Designing an antibody Fv against a Salmonella fimbrial chaperone

The target was a periplasmic fimbrial chaperone from Salmonella enterica, possibly just one domain of it. The site was a patch of strands and loops that mixed hydrophobic, polar and glycine residues. Nothing here was measured in the lab, and both the structures and the effects on binding are computational predictions.

Target sequence: MDKTHPWQTKLTLTYQSDGVIFDNPTPFYLVISNAGSKENETASGFKNLLIAPREKVTSPIKGASLGSSPVVGYVDDYGGHRLLVFTCSGNTCKVNEEKTRDAEKKANK

Starting Fv: VH: QVQLVQSGSELKKPGASVKVSCKASEYALAGPAINWVKQAPGQGFEWMGWIKTDTGKPTYAQGFTGRFVFSLDTSVSTAYLQISSLKAEDTATYYCANSAAGIIVYWGQGTTVTVSS VL: DVVMTQTPPSLPVNPGEPASISCRSSQSLLDSFGDNNLHWYLQKPGQSPQLLIYKASNQVSGVPDRFSGSGSGTDFTLKISWVEAEDVGVYFCSQTLKKPYTFGGGTKLEIK

Predicted complex (target, then binder):
């Protein structure tokens, strides 16, 4: 692995009663291909998201379906699917870079 | 909202050069890569290649490896397409467009370059 | 290179009626993750192209629900469930599975 995509690690999640907000604070588009409570799981009702720079998109999935350590899939610049592992505090989740690195190693990368 | 604003149309003679600019609004170049796409009159679109916004490294499609140069000036959030030794066959509208995740997402308004004697 | 064949080249339609545009690729556009790397654009007169559908069936936010994409592998369809006057323009598909990226020849949608 030669290069990282640090802008994808800036993605945050916010759990709300009517869905989960995927917040893209970066100047780049993000494509979110999966979201679940663990690797290889997809929350019911999740649909692929294309999130514009500095914008937020609310997915109608339930925060309970994602739990306290959600795993999100994104598509990198080369069309490869990558993982982000989150750690939540209250209703707000941020990428845990160490767990993300560990999850990517386990996926034989 | 992301916008890519291109320089105005150009009328050139064969053998001249042209440099088309593509400025991203407020945000740095609106993606990890800027594509260049050619549309000759009455023809479809032809992908010319792209330039990576983090490294400035260009990749050219076959057929665009000679007289065509992509460049960046990140200090003014601008990408450039330079075409040297212009030929009549270079007459076209040229678009810059960002890409994300292998998808061409937002296109500039286009710059028409006309090469005639 | 992946050849994209788009039909029809011209599509006159009465307002309120459906329209369908076909895009066929010379190679499968399905990747190992199950994504079809086929996208649809509309270029309205005098405007730059705008992305409507990405990866065959995913609608871009803000695009009207009457636009939908379907298909897999080599055969793809863009459907407009009812055409409005503002839909006039040239529709084209593109593939981003293999470089060079390639485009369909376009379909000019017109109101009869």
């Amino acid at each position: 692995m030669d290069k990282t995509h640090p802008w994808q690690t800036k993605l945050t999640l916010t759990y709300q009663s009517d869905g989960v907000i995927f917040d893209n604070p970066t100047p780049f588009y993000l494509v979110i291909s999966n979201a679940g409570s663990k690797e290889n799981e997809t929350a019911s009702g999740f649909k692929n998201l294309l999130i514009a720079p500095r914008e937020k998109v609310t997915s109608p999935i339930k925060g309970a379906s994602l739990g306290s350590s959600p795993v999100v899939g994104y598509v990198d610049d080369y069309g490869g699917h990558r993982l982000l592992v989150f750690t939540c505090s209250g209703n707000t989740c941020k990428v845990n870079e160490e767990k993300t690195r560990d999850a990517e190693k386990k996926a034989n990368k | 909202q992301v916008q890519l604003v291109q320089s105005g149309s150009e009328l050139k003679k064969p053998g001249a050069s042209v440099k088309v600019s593509c400025k991203a609004s407020e945000y740095a170049l609106a993606g990890p890569a800027i594509n260049w796409v050619k549309q000759a009159p009455g023809q479809g679109f032809e992908w010319m290649g792209w330039i990576k916004t983090d490294t400035g490294k260009p990749t050219y499609a076959q057929g665009f490896t000679g007289r065509f140069v992509f460049s960046l000036d990140t200090s003014v959030s601008t990408a450039y397409l330079q075409i040297s030794s212009l030929k009549a066959e270079d007459t076209a509208t040229y678009y810059c467009a960002n890409s994300a995740a292998g998808i061409i997402v937002y296109w500039g308004q286009g710059t028409t370059v006309t090469v005639s004697s | 290179d992946v050849v994209m064949t788009q039909t029809p080249p011209s599509l006159p339609v009465n307002p309120g009626e459906p329209a369908s545009i076909s895009c066929r690729s010379s190679q499968s556009l399905l990747d190992s993750f199950g994504d079809n790397n086929l996208h649809w654009y509309l270029q309205k007169p005098g405007q730059s192209p705008q992305l409507l559908i990405y990866k065959a069936s995913n609608q871009v936010s803000g695009v009207p629900d009457r636009f939908s994409g379907s298909g897999s592998g080599t055969d793809f369809t863009l459907k407009i469930s009812w055409v409005e006057a503002e839909d006039v323009g040239v529709y084209f598909c593109s593939q981003t599975l293999k470089k060079p990226y390639t485009f369909g020849g376009g379909t000019k949608l017109e109101i009869k």

Numbering is sequential along each chain. Binder residues are marked VH or VL, and unmarked residues belong to the target.

At the start, CDR-H3 covered the middle of the site, with VH A100 and VH V105 against Y29 and VH A101 against V31 and V75. VH V2 met P53, VH Y27 met P27 and R54, and VH P32 met D77. In CDR-L1, VL F33 lay over G80 and H81, while VL D35 hydrogen-bonded to H81. VL Y54 and VL N58 covered the stretch from N48 to L50. This design was the first running best.

The first trial made the replacement VH A100V in CDR-H3, where the alanine rested against Y29. It scored far below the start and was dropped. No reliable binding pose emerged, so the cause is an inference: the space beside the tyrosine may have fitted a methyl group but not a branched side chain.

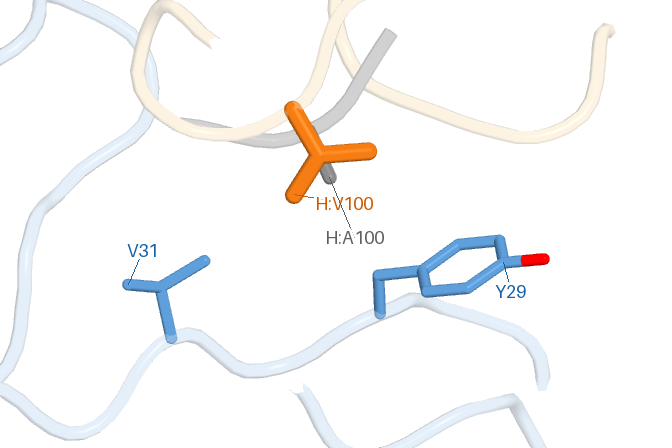
VH A100V beside Y29 and V31, with the old side chain in gray, the new one in orange and target residues in blue. Each close-up shows one of several predicted models, with close polar atoms joined by dashes; the description keeps to bonds found in a majority of the models.

Trial 2 combined VH L29F in CDR-H1 with VL F33Y in CDR-L1. The leucine had no consistent target contact, and the phenylalanine covered G80 and H81. The pair was predicted to bind more tightly and became the running best. VL Y33 reached G79 as well, and although VH F29 stayed off the target, its neighbor VH A30 gained contact with Y29. The larger VH side chain may have repositioned CDR-H1, but this trial could not divide the credit.

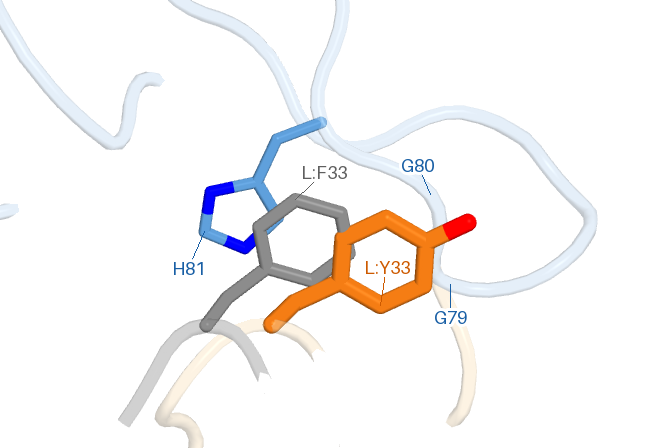
VL F33Y with target residues G79, G80 and H81.

Next came VL D31N, at a CDR-L1 aspartate with no lasting hold on the target. Predicted binding was essentially unchanged, and the aspartate stayed. The asparagine only grazed G79, which suggested that charge mattered little at this edge of the interface.

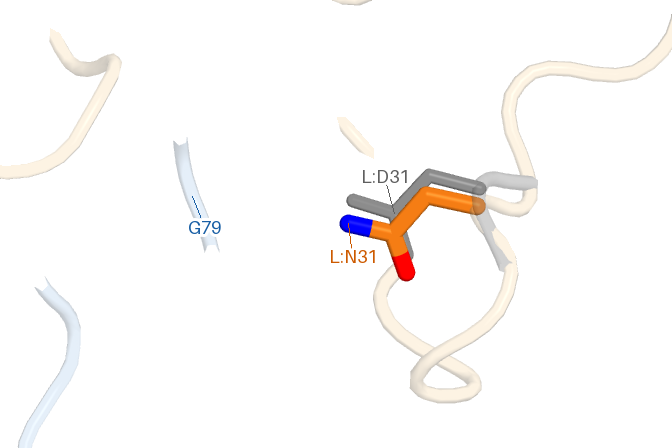
VL D31N near target G79.

Trial 4 paired VH D54P in CDR-H2 with VH A101M in CDR-H3. The aspartate had brushed M1, while the alanine sat against V31 and V75. The result was a large predicted loss, and neither replacement was kept. The complex could not be modelled with confidence. Methionine may have been too long for the space by the two valines, or proline may have distorted CDR-H2.

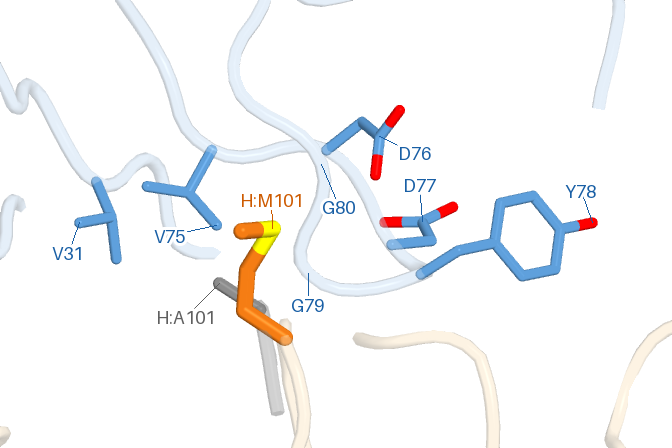
VH A101M laid onto the earlier design's pose, with V31, V75 and the stretch from D76 to G80.

In trial 5, VL Y33R replaced the ring lying across G79, G80 and H81. This variant ranked far lower than the running best and was discarded. It had no dependable pose to inspect. Glycines leave their backbone exposed for a flat ring to lie on, and a flexible, charged arginine was probably a poor substitute.

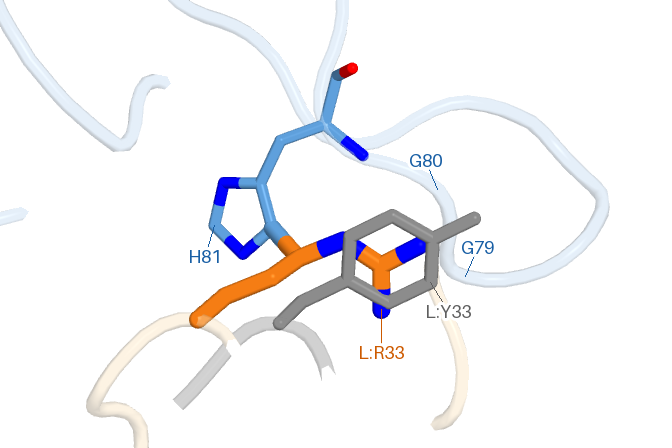
VL Y33R with the target's G79, G80 and H81.

Trial 6 tested VH G102L, at a CDR-H3 glycine that made only marginal contact with D77. It was predicted to bind far more tightly and became the running best. The leucine pressed against D77, Y78 and G79, likely filling room that glycine had left empty and burying nonpolar surface against the target's tyrosine. As a lone replacement, it could be credited with the gain.

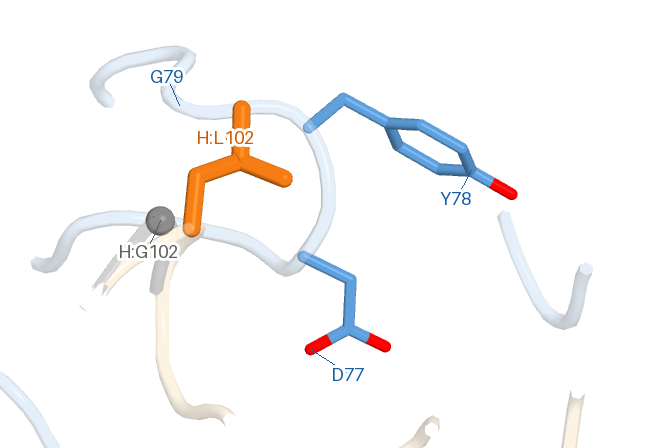
VH G102L beside D77, Y78 and G79.

Trial 7 joined VH A28G in CDR-H1 to VL Y54F in the framework. The alanine had no regular target contact. The tyrosine, which in the starting model had hydrogen-bonded to the backbone of N48 and L50, by now only leaned on L50. Together the replacements were expected to enhance affinity, and both were carried forward. VL F54 contacted N48, L49 and L50, while VH G28 remained clear of the target. Shedding a hydroxyl that no longer bonded to the target may have let the ring settle against the leucines, though added flexibility in CDR-H1 could also have contributed.

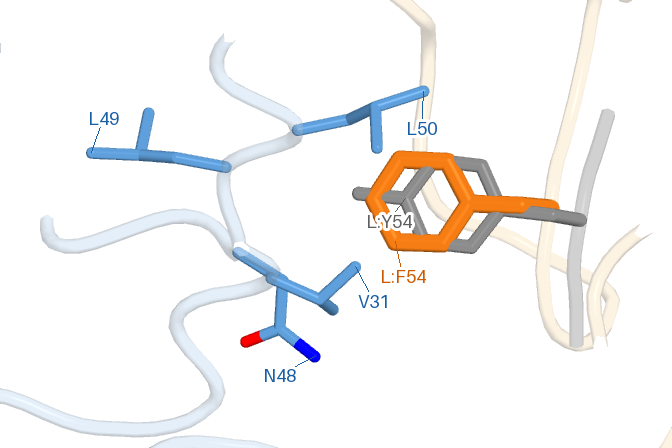
VL Y54F with V31, N48, L49 and L50.

The replacements in trial 8 were VH Y27L and VH N98F. The CDR-H1 tyrosine lay against P53 and R54, and the CDR-H3 asparagine just reached Y29. The variant scored about level with the running best and was not adopted. VH L27 kept only R54, and VH F98 found no stable contact. Unless the two effects cancelled, neither original side chain was contributing much.

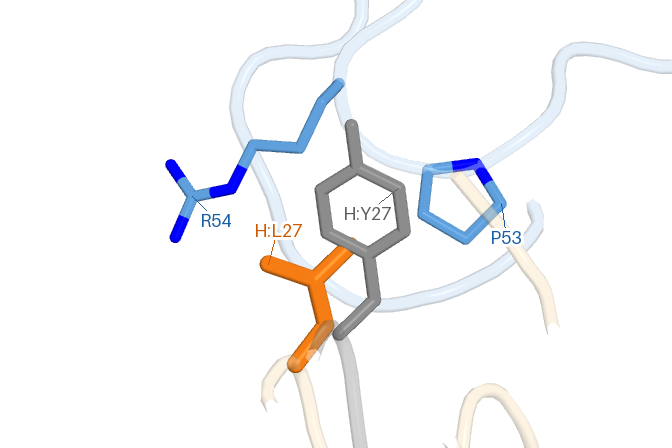
VH Y27L next to P53 and R54.

Trial 9 brought together VL Y33H and VL V60F. The tyrosine spanned G79 to H81, and the CDR-L2 valine touched L50. The pair ranked lower and was set aside. VL H33 held G80 and H81 but lost G79, while VL F60 still contacted only L50. The smaller, more polar ring may have covered the glycines less well, or the phenylalanine may have brought bulk that found no new partner.

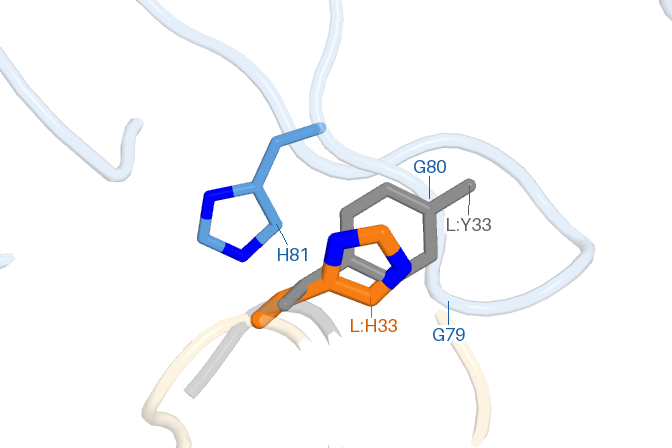
VL Y33H with G79, G80 and H81.

VL D35G, in trial 10, removed the CDR-L1 side chain that hydrogen-bonded to H81. It was expected to reduce affinity, so the aspartate was retained. Glycine made no persistent contact, and across the interface VH Y27 lost touch with P53. The cost could have come from the missing contact with H81, from a looser CDR-L1, or from both.

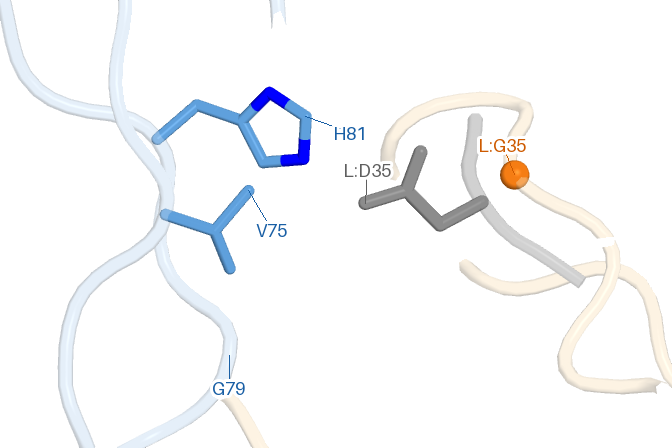
VL D35G near V75, G79 and H81.

Trial 11 tried VH Y27N on the tyrosine next to P53 and R54. There was no clear predicted gain or loss, and the running best stood. The asparagine contacted P27, P53 and R54 and formed a hydrogen bond to R54. A bond at an exposed edge competes with water, which may be why the extra contacts brought no benefit.

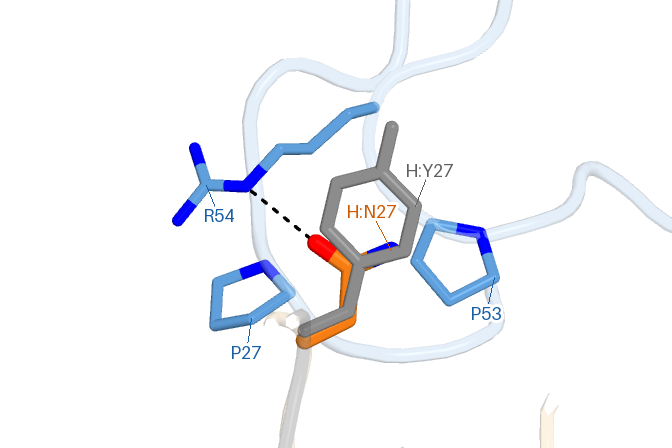
VH Y27N with P27, P53 and R54.

Trial 12 combined VH L102N with VL F54L. At this stage the leucine lay against Y78 and G79, and the phenylalanine against N48, L49 and L50. The variant was predicted to bind more weakly and was not kept. VH N102 only skimmed D77 and G79, and VL L54 retained just L50. Both positions gave up nonpolar contact, a plausible cause, though their shares could not be separated.

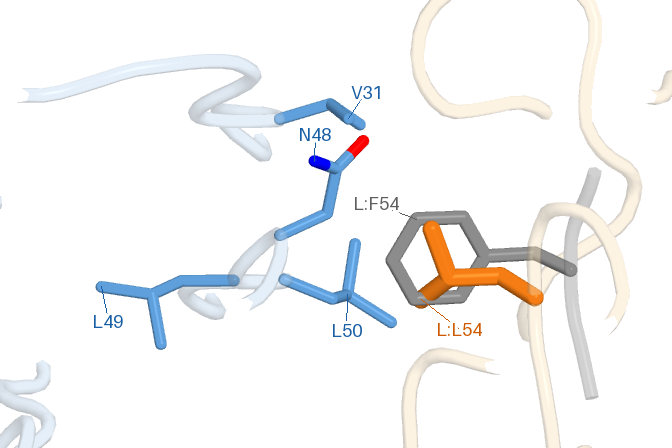
VL F54L with V31, N48, L49 and L50.

In trial 13, VL Y33F returned the residue over G79, G80 and H81 to its starting identity. It ranked about the same, and tyrosine stayed. Phenylalanine touched the same residues, G79 included, so the ring appeared to matter more than the hydroxyl. That pointed to VH L29F as the likelier source of the gain in trial 2, although it was never tested alone.

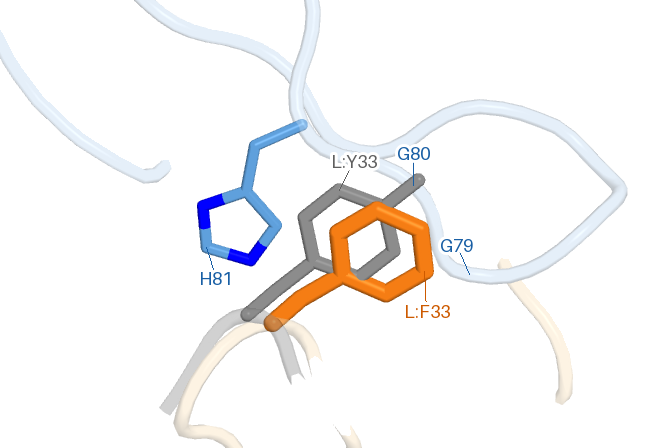
VL Y33F over G79, G80 and H81.

Trial 14 paired VH Y27V, at the contact with P53 and R54, with VL D35T, at the hydrogen bond to H81. Expected affinity hardly moved, and neither was taken up. VH V27 made glancing contact with P27 and R54, and VL T35 with H81. The hydrogen bond therefore seemed dispensable. Glycine's earlier loss may have owed more to having no side chain at all, and to the backbone freedom that brings.

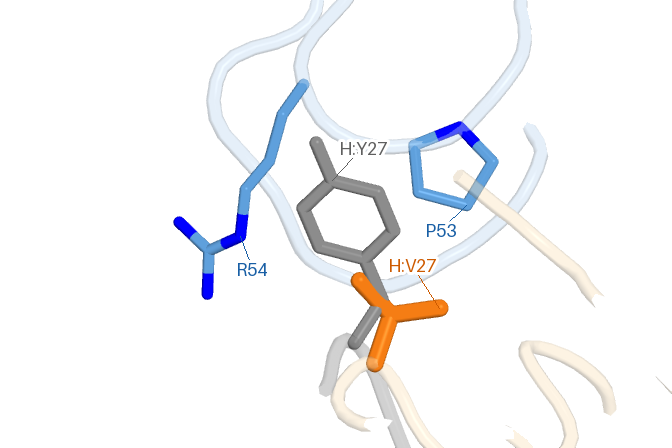
VH Y27V beside P53 and R54.

Trial 15 made VH A30Y in CDR-H1, where the alanine both touched Y29 and shared a backbone-to-backbone hydrogen bond with it. The design scored on a par with the running best, which remained in place. The tyrosine preserved both interactions and added P53, and VH N98 moved against Y29, but VH Y27 lost P53 and R54. The new ring seemed to trade one set of contacts for another, while the backbone bond was indifferent to the swap.

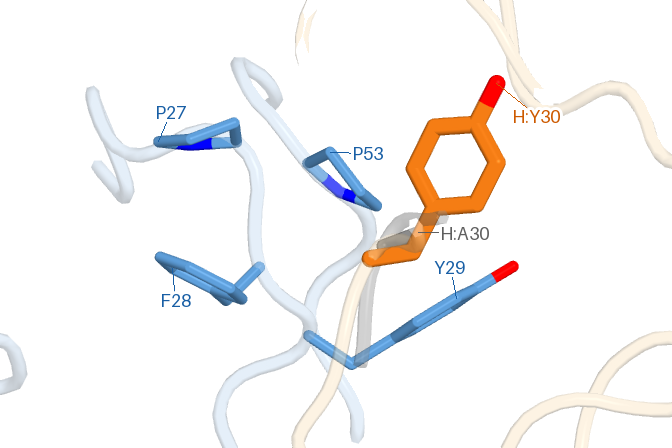
VH A30Y with P27, F28, Y29 and P53.

Trial 16 combined VH N98W, at the asparagine lightly touching Y29, with VL Y33S, at the ring over G79 to H81. A predicted loss followed, and both were dropped. Tryptophan still only brushed Y29, serine made faint contact with G79 and H81, and VH Y27 slipped off P53. Losing the ring fitted the other results at VL 33, but the bulky tryptophan could not be ruled out as a cause.

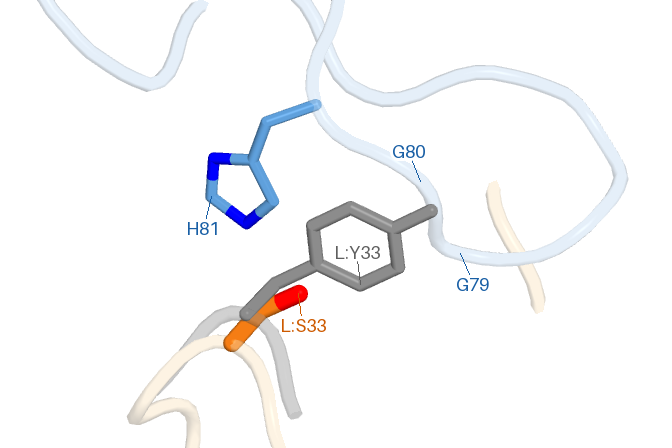
VL Y33S with G79, G80 and H81.

Trial 17 tested VH Y27G with VH I103H. The tyrosine contacted P53 and R54, and the CDR-H3 isoleucine was in slight contact with V31. This pair scored far below the running best and was rejected. VH G27 only grazed P27, VH H103 grazed V31 and L50, and VH V2 lost its contact with Y29. These modest shifts did not explain so large a drop. Since VH 27 had tolerated other replacements, a polar histidine near hydrophobic residues was a reasonable suspect, but glycine might also have unsettled CDR-H1.

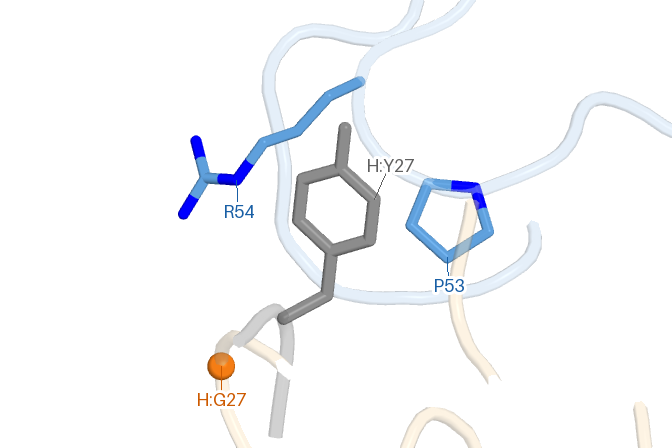
VH Y27G near P53 and R54.

The best design overall was the one from trial 7, carrying VH A28G, VH L29F, VH G102L, VL F33Y and VL Y54F. It was predicted to bind far more tightly than the start, and its interface was modelled with confidence.

Final Fv: VH: QVQLVQSGSELKKPGASVKVSCKASEYGFAGPAINWVKQAPGQGFEWMGWIKTDTGKPTYAQGFTGRFVFSLDTSVSTAYLQISSLKAEDTATYYCANSAALIIVYWGQGTTVTVSS VL: DVVMTQTPPSLPVNPGEPASISCRSSQSLLDSYGDNNLHWYLQKPGQSPQLLIFKASNQVSGVPDRFSGSGSGTDFTLKISWVEAEDVGVYFCSQTLKKPYTFGGGTKLEIK

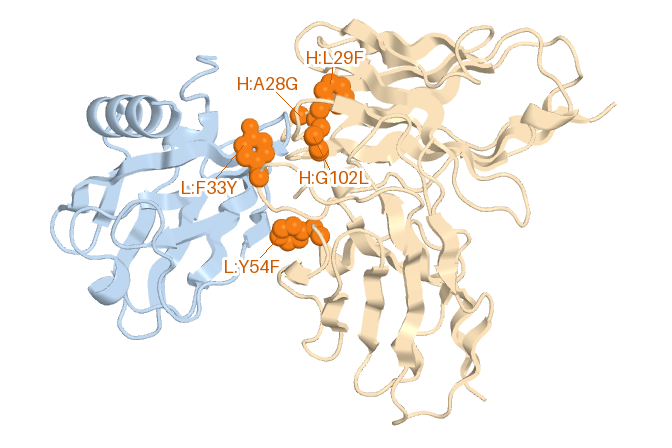
The whole final complex, with the target in pale blue, the binder in pale orange and side chains that differ from the start as orange spheres.

Taken together, the predictions favored a closely fitted, nonpolar CDR-H3. That meant alanine at VH 100 against Y29 and, most clearly, leucine at VH 102 against Y78 and G79. Alanine at VH 101 by V31 and V75 and isoleucine at VH 103 also looked worth keeping, though each was changed only in a pair. On the VL side, the models preferred tyrosine or phenylalanine at VL 33 over G79 to H81 and, on paired evidence, phenylalanine at VL 54 along N48 to L50. VL 35 appeared to need a side chain near H81, with aspartate or threonine serving.

VH 27, VH 30 and VL 31 accepted replacements without predicted benefit, while VH G28 and VH F29 came with gains despite making no steady target contact. The predictions argued against extra bulk at VH 100, arginine at VL 33 and glycine at VL 35. More tentatively, they disfavored a long side chain at VH 101, polar ones at VH 102 and VH 103, and smaller ones in place of the rings at VL 33 and VL 54.